# Mutating a nanobody against Pal

The target is the bacterial peptidoglycan-associated lipoprotein Pal.

Target sequence: MDLNTKTLDEINKESPLQPVFFNLDSAEIAEDGQSALQQNSEILEQYDNWVVTVEGHCDERGTAEYNLALGERRALAARNYLVSLGIPADRVKTVSYGKEFPFDPGHSEDAWSKNRRAHFVVTGK

Starting nanobody, numbered sequentially along the chain: EVQLVESGGGLVQAGGSLRLSCAASGFISGIYSVDWYRQAPGKQRVVVASIRSSGETKYSNSVKGRFTISRDNAKNTVYLQMNSLKPEDTAVYYCAALVFTSGYGSIPYWGQGTQVTVSS

Co-folded model of the target and the binder:
Amino acid sequence: MDLNTKTLDEINKESPLQPVFFNLDSAEIAEDGQSALQQNSEILEQYDNWVVTVEGHCDERGTAEYNLALGERRALAARNYLVSLGIPADRVKTVSYGKEFPFDPGHSEDAWSKNRRAHFVVTGK
Amino acid sequence: EVQLVESGGGLVQAGGSLRLSCAASGFISGIYSVDWYRQAPGKQRVVVASIRSSGETKYSNSVKGRFTISRDNAKNTVYLQMNSLKPEDTAVYYCAALVFTSGYGSIPYWGQGTQVTVSS
């Protein structure tokens, strides 16, 4: 599958880059997150023309201001990990949604665990 | 900096339609996404739709299939087409833009909001 023949929208619908999930109040990259970032780095090496944006996300608990900052820390942690694996820094941008755009709007740990993430979007090629 | 101006709100009967506009001006080249939020009286502001600069769109489950977000790049305007409106859609609707800084972070900018009221 050659993703470079597709539009950015088509590439992102294929979801070629895995998200990184976080524990409550944490921006630490756990073992599962390290594995996801290693796999993402391999894809980014294969498609060395891509620029990606890391979206930081949080579950609903806490203030909007707190979660905006936490989302930024999560996005930066994921970005810095990719850079440590050899991805050039200018290929990885960050944004934070805080708690404002949940992946699952539910009010249970099942929903909250999905919302605590760094999500990857291909934004340039 | 980026300025956002919403328009198109008003009073509409249940089952009706409205089209909201979010016109962007200023340093718009750095916009990552434009999102529509709504806030009903006494409730938290929640996102309803998003469009990224890539063209990718997302919707909350409560509006999926009824609302459509779109962009006109020539006018620097994002639209929210709202069909099959229900009384529970009554809210102040805000557009927001996430804008890249000169580094690798972002800053949110908000419009002032436009009222949508859906009568039964």
């Amino acid at each position: 599958m050659d993703l470079n023949t597709k539009t950015l929208d088509e590439i992102n619908k294929e979801s070629p880059l895995q998200p990184v999930f976080f524990n409550l109040d944490s921006a630490e990259i756990a073992e599962d997150g390290q594995s996801a970032l290693q796999q993402n780095s391999e894809i980014l090496e294969q498609y060395d023309n891509w620029v990606v944006t890391v979206e930081g996300h949080c579950d609903e608990r806490g203030t909007a201001e707190y979660n905006l900052a936490l989302g930024e820390r999560r996005a930066l942690a994921a970005r810095n990990y990719l850079v440590s694996l050899g991805i050039p820094a200018d290929r990885v941008k960050t944004v934070s949604y805080g708690k404002e755009f949940p992946f699952d709007p539910g009010h249970s740990e099942d929903a909250w665990s999905k919302n605590r993430r760094a999500h990857f979007v291909v934004t340039g090629k | 900096e980026v300025q956002l101006v919403e328009s198109g709100g008003g009073l509409v009967q249940a089952g009706g339609s409205l089209r909201l506009s979010c016109a962007a001006s200023g340093f718009i080249s750095g916009i990552y996404s434009v999102d529509w939020y709504r806030q009903a009286p006494g409730k938290q502001r929640v996102v309803v739709a998003s469009i990224r600069s890539s063209g990718e769109t997302k919707y909350s489950n409560s509006v999926k299939g009824r609302f459509t977000i779109s962009r006109d790049n020539a006018k620097n305007t994002v639209y929210l087409q709202m069909n099959s409106l229900k009384p529970e859609d009554t809210a102040v609707y805000y557009c927001a833009a996430l804008v890249f800084t000169s580094g690798y972070g972002s800053i949110p900018y908000w419009g002032q909001g436009t009222q949508v009221t859906v009568s039964s």

All structures and outcomes here are computed predictions, not laboratory measurements.

## The three CDR loops

Trial 1 makes three mutations in the starting binder: G30S in CDR1, S54G in CDR2 and S106I in CDR3. Predicted binding is improved. Position 30 has no stable contact before or after, while position 54 trades packing against target Leu8 for a glancing contact with Asp9. Ile106, like the serine, rests on target Val95 but offers it more nonpolar surface. No single mutation can be credited, and all three carry forward into the reference, the best design so far.

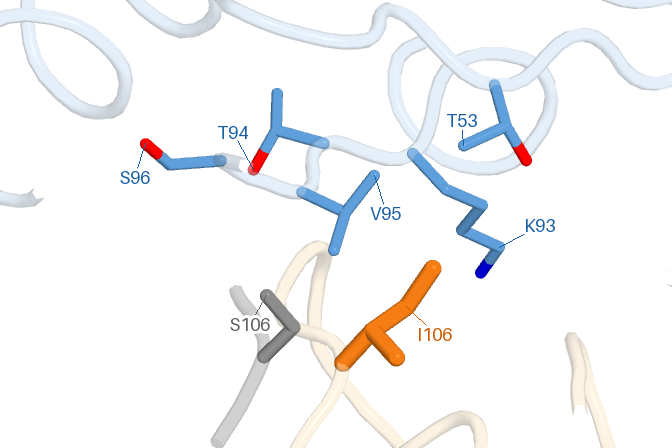
S106I, with the old side chain gray, the new one orange, and target Thr53 and Lys93 to Ser96 blue. These views use one predicted model apiece and draw its polar contacts as dashes; only those that persist from model to model count as bonds in the text.

Trial 2 tests S33F in CDR1. The predicted effect is that binding gets much weaker. Binder Ser33 hydrogen-bonds to target Tyr97, whereas the variant cannot be placed reliably on Pal. Phenylalanine removes the hydroxyl and adds a large ring, and either change could be responsible.

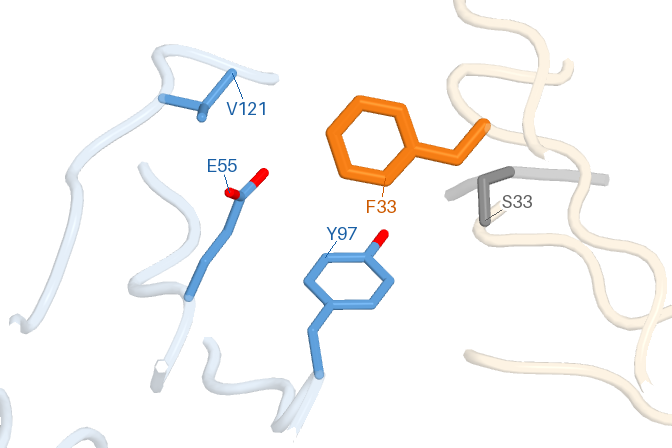
S33F near target Glu55, Tyr97 and Val121.

In trial 3, introducing G54H into CDR2 sharply decreases predicted affinity. Binder Gly54 only grazes target Asp9, yet with histidine no dependable binding mode emerges. Serine and glycine are both accommodated here, which suggests limited room.

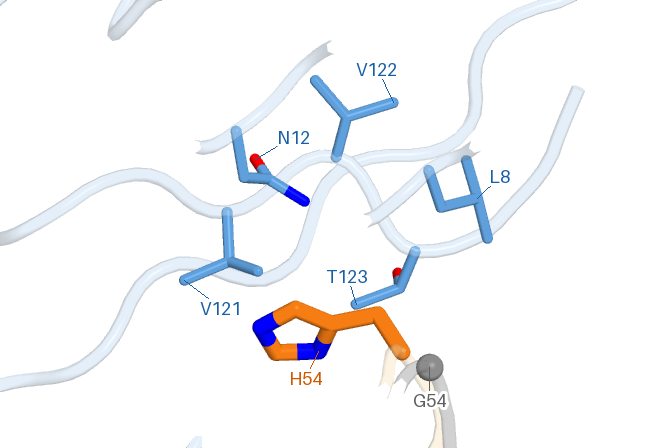
G54H near target Leu8, Asn12 and Val121 to Thr123.

## CDR3 and the target's helix and strands

Trial 4, G105Q in CDR3, yields a binder expected to grip Pal more firmly than the reference. Gly105 merely brushes target Thr94, but glutamine reaches a target helix and packs against Glu72. A long, neutral, polar side chain plausibly suits this acidic neighbor. Binder Tyr104 and Ile106 also gain packing against target Thr94 and Thr53, respectively. The variant becomes the reference.

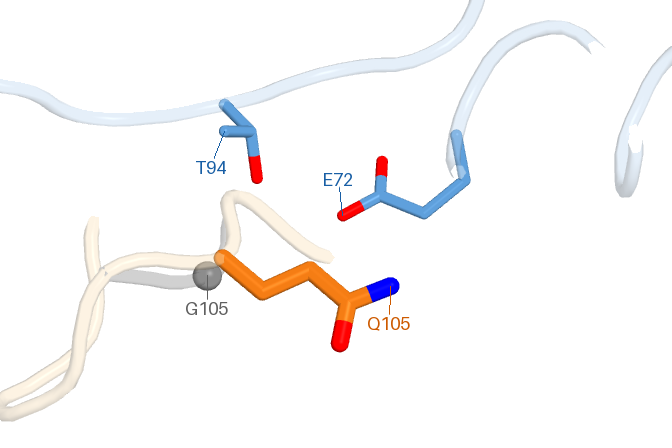
G105Q with target Glu72 and Thr94.

Trial 5 makes L98E in CDR3. Modelled binding is severely impaired. Binder Leu98 lies against target Tyr97, and the glutamate variant has no well-defined placement. Putting a carboxylate where leucine meets an aromatic residue probably costs hydration without supplying a compensating charge.

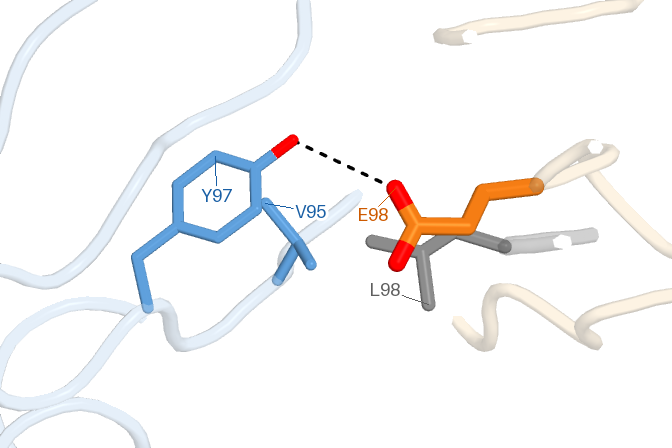
L98E beside target Val95 and Tyr97.

Trial 6 combines Y32D in CDR1 with Y104H and I106F in CDR3. Binding is expected to become much weaker. In the reference, binder Tyr32 covers target Thr53, Glu55, Val95, Tyr97 and Thr123, and hydrogen-bonds to Glu55. Binder Tyr104 leans on the target's helical Leu76 and Arg79, and both Tyr104 and Ile106 pair their backbones with target Thr94. The variant gives no trustworthy complex. Repulsion between the new aspartate and target Glu55 is plausible, but this trial cannot separate the three mutations.

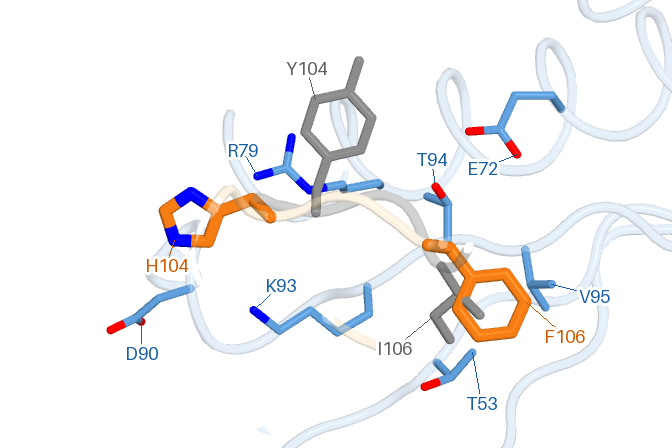
Y104H and I106F laid onto the reference pose, near target Glu72, Arg79 and Lys93 to Val95.

## CDR2 at target Glu55 and Tyr97

In trial 7, introducing K58R into CDR2 greatly increases predicted affinity. Lys58 already forms a salt bridge with target Glu55 and packs against Phe101. Arginine keeps both contacts and adds packing and a hydrogen bond with target Tyr97, which binder Asp35 now engages in the same two ways. The charge is unchanged, so the benefit probably comes from the flat guanidinium group, which can lie against aromatic rings while donating several hydrogen bonds. K58R joins the reference.

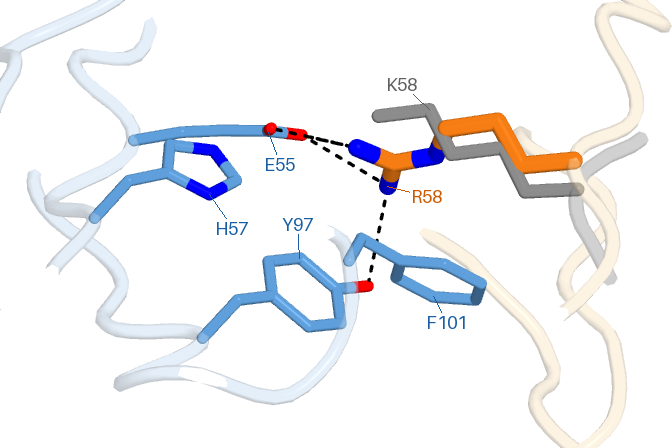
K58R among target Glu55, His57, Tyr97 and Phe101.

## CDR3 along target Lys93 to Tyr97

Trial 8, G103Q in CDR3, yields a binder predicted to hold Pal far less firmly. Both residues make a backbone hydrogen bond with target Lys93, so the local contact does not explain the result. Elsewhere, binder Val47, Asn61 and Ile106 each lose a contact. Glycine may permit a loop shape that glutamine strains.

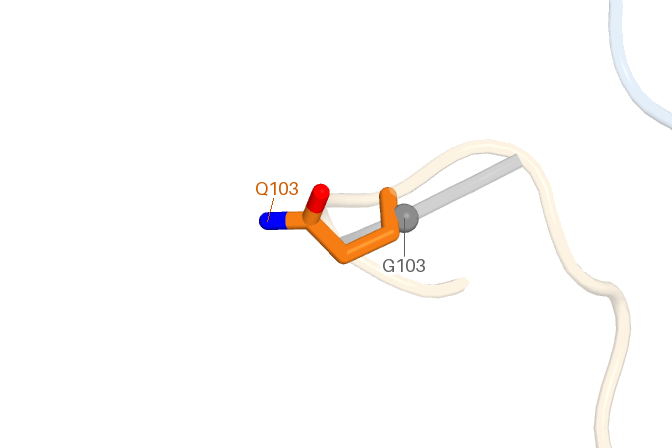
G103Q, with no target residue near enough to be drawn.

Trial 9 makes I106P in CDR3. Computed binding is strongly impaired. Ile106 packs against target Thr53, Thr94 and Val95 and shares a backbone hydrogen bond with Thr94. Proline retains only the Val95 contact. With no amide hydrogen and a constrained backbone, it seems poorly suited to pairing with a strand.

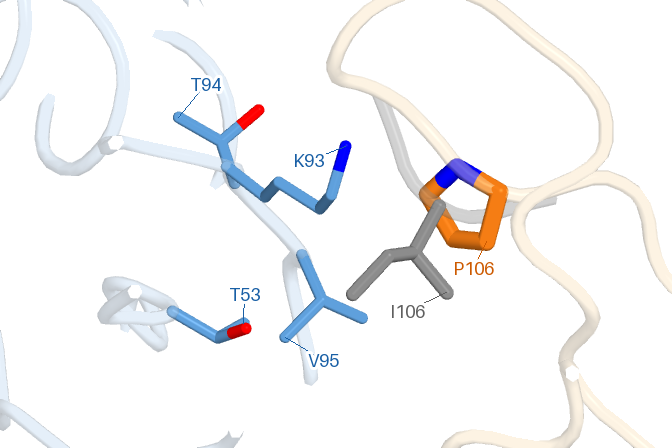
I106P beside target Thr53 and Lys93 to Val95.

Trial 10 tests L98V in CDR3. Binding is predicted to get much weaker. Leucine packs against target Tyr97, whereas valine, one carbon shorter, only skims Val95 and Tyr97. Binder Arg58 and Ile106 also lose some packing. Together with L98E, this suggests that the position needs reach as well as nonpolar character.

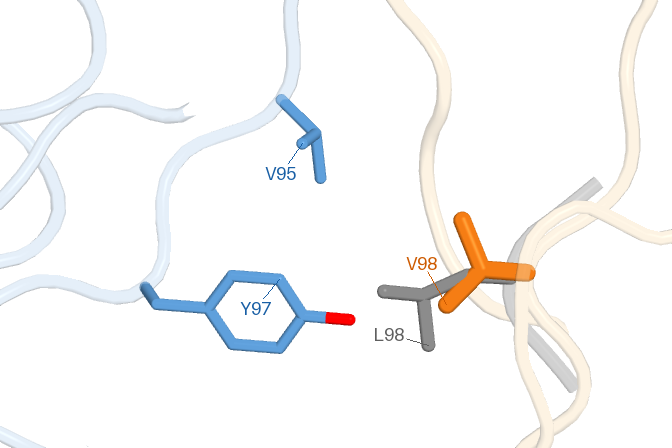
L98V with target Val95 and Tyr97.

In trial 11, introducing I106F alone greatly lowers predicted affinity. Phenylalanine keeps isoleucine's packing partners and adds target Lys93, but the backbone hydrogen bond to Thr94 disappears. Binder Tyr32 also stops packing against target Glu55 and Val95. The larger ring appears to fit only by disturbing its surroundings.

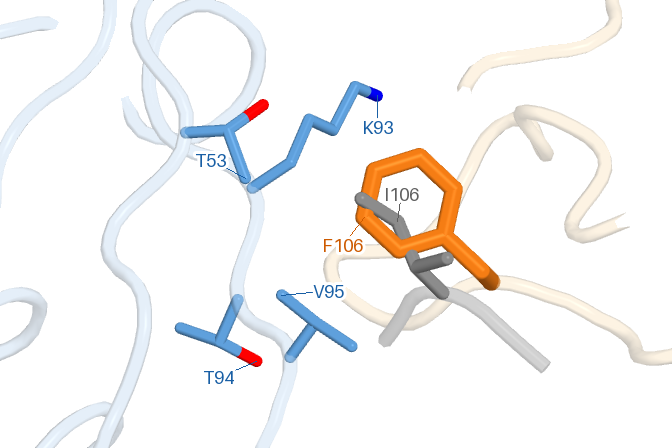
I106F against target Thr53 and Lys93 to Val95.

## The target's strands and adjoining loop

Trial 12 combines Y32K, S50K and L98V, one in each CDR, and yields a binder expected to grip far less firmly. No reliable complex is obtained. In the reference, binder Tyr32 spreads across the target's strands, while Ser50 and Leu98 meet target Phe101 and Tyr97, respectively. Long, charged lysines may suit these packed sites poorly, but L98V is already damaging alone, so their share is unknown.

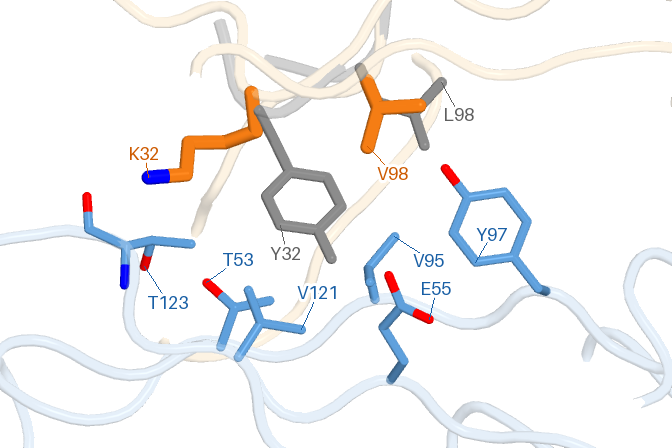
Y32K and L98V laid onto the reference pose, near target Thr53, Glu55, Val95 and Tyr97.

Trial 13 makes F100E in CDR3. Predicted binding is impaired. Binder Phe100 rests against target Lys93 and Thr123, which glutamate scarcely reaches. No salt bridge forms despite the nearby lysine, suggesting that covering this patch matters more than matching its charge.

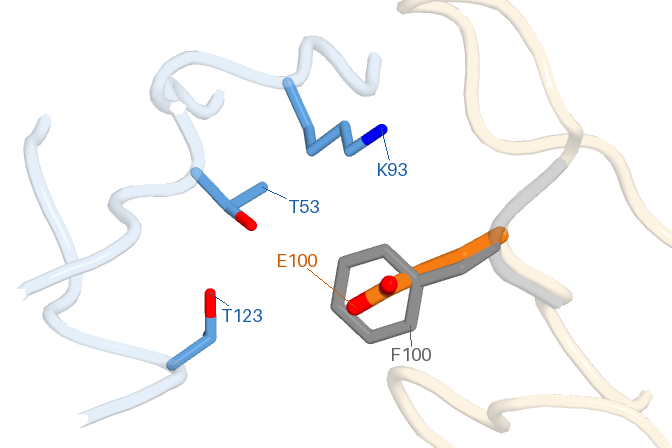
F100E near target Thr53, Lys93 and Thr123.

Trial 14 tests D35R in CDR1. Binding is expected to weaken. Asp35 packs against target Tyr97 and hydrogen-bonds to it. Arginine loses that bond but keeps the packing, reaches target Phe101 and forms a salt bridge with Glu100. Meanwhile, binder Ser33 loses its hydrogen bond to target Tyr97, and binder Arg52 its salt bridge with target Glu55. The disrupted polar network apparently outweighs the new contacts.

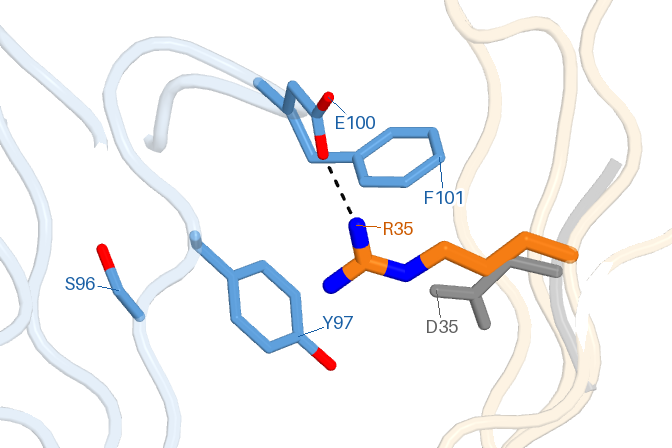
D35R with target Ser96, Tyr97, Glu100 and Phe101.

In trial 15, introducing I106L into CDR3 sharply reduces modelled affinity. Leucine preserves the backbone hydrogen bond to target Thr94 and still meets Thr53 and Val95, but its packing shifts from Thr94 to Lys93. Binder Tyr32, Val47 and Asn61 each lose a contact. Since the two side chains are isomers, shape is the likely cause: isoleucine branches next to the backbone, which favors an extended strand.

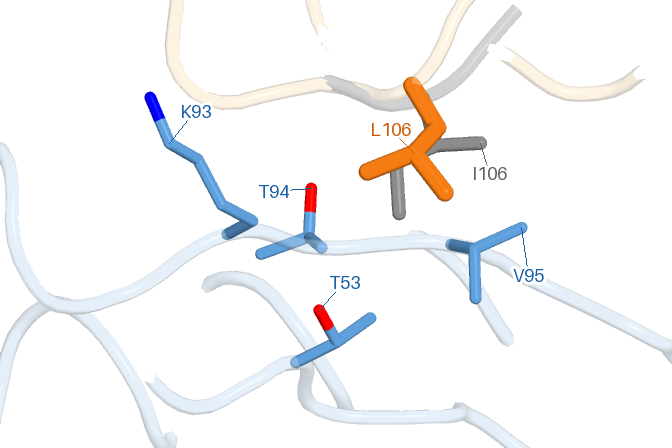
I106L beside target Thr53 and Lys93 to Val95.

## The whole interface

The best design is the reference from trial 7, carrying G30S, S54G, K58R, G105Q and S106I. It is predicted to bind far better than the starting nanobody.

Final sequence: EVQLVESGGGLVQAGGSLRLSCAASGFISSIYSVDWYRQAPGKQRVVVASIRSGGETRYSNSVKGRFTISRDNAKNTVYLQMNSLKPEDTAVYYCAALVFTSGYQIIPYWGQGTQVTVSS

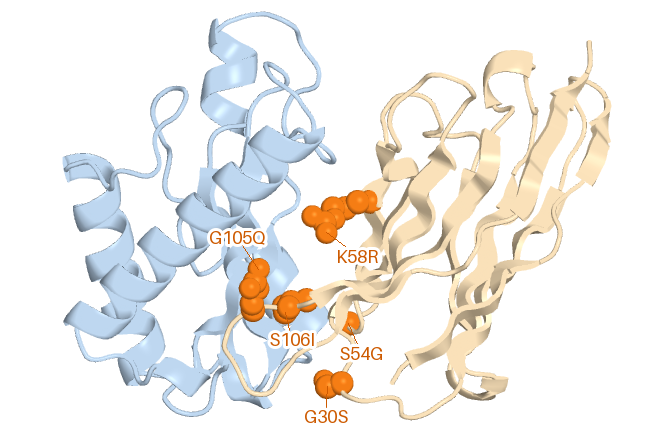
The final complex, with Pal pale blue, the binder pale orange and side chains that differ from the start as orange spheres.

The predictions favor a binder whose CDR3 pairs with the target backbone at Thr94. They prefer isoleucine at binder position 106, glycine at 103, glutamine at 105 and nonpolar side chains with enough reach at 98 and 100. Binder Tyr32 and Tyr104 supply broad aromatic contacts, although neither is tested alone.

Around target Glu55, Tyr97 and Phe101, the predictions favor a polar network of binder Ser33, Asp35, Arg52 and Arg58. They argue against bulky residues at binder positions 33 and 54, glutamate at 98 or 100, charge reversal at 35, and even seemingly conservative replacements of Leu98 or Ile106.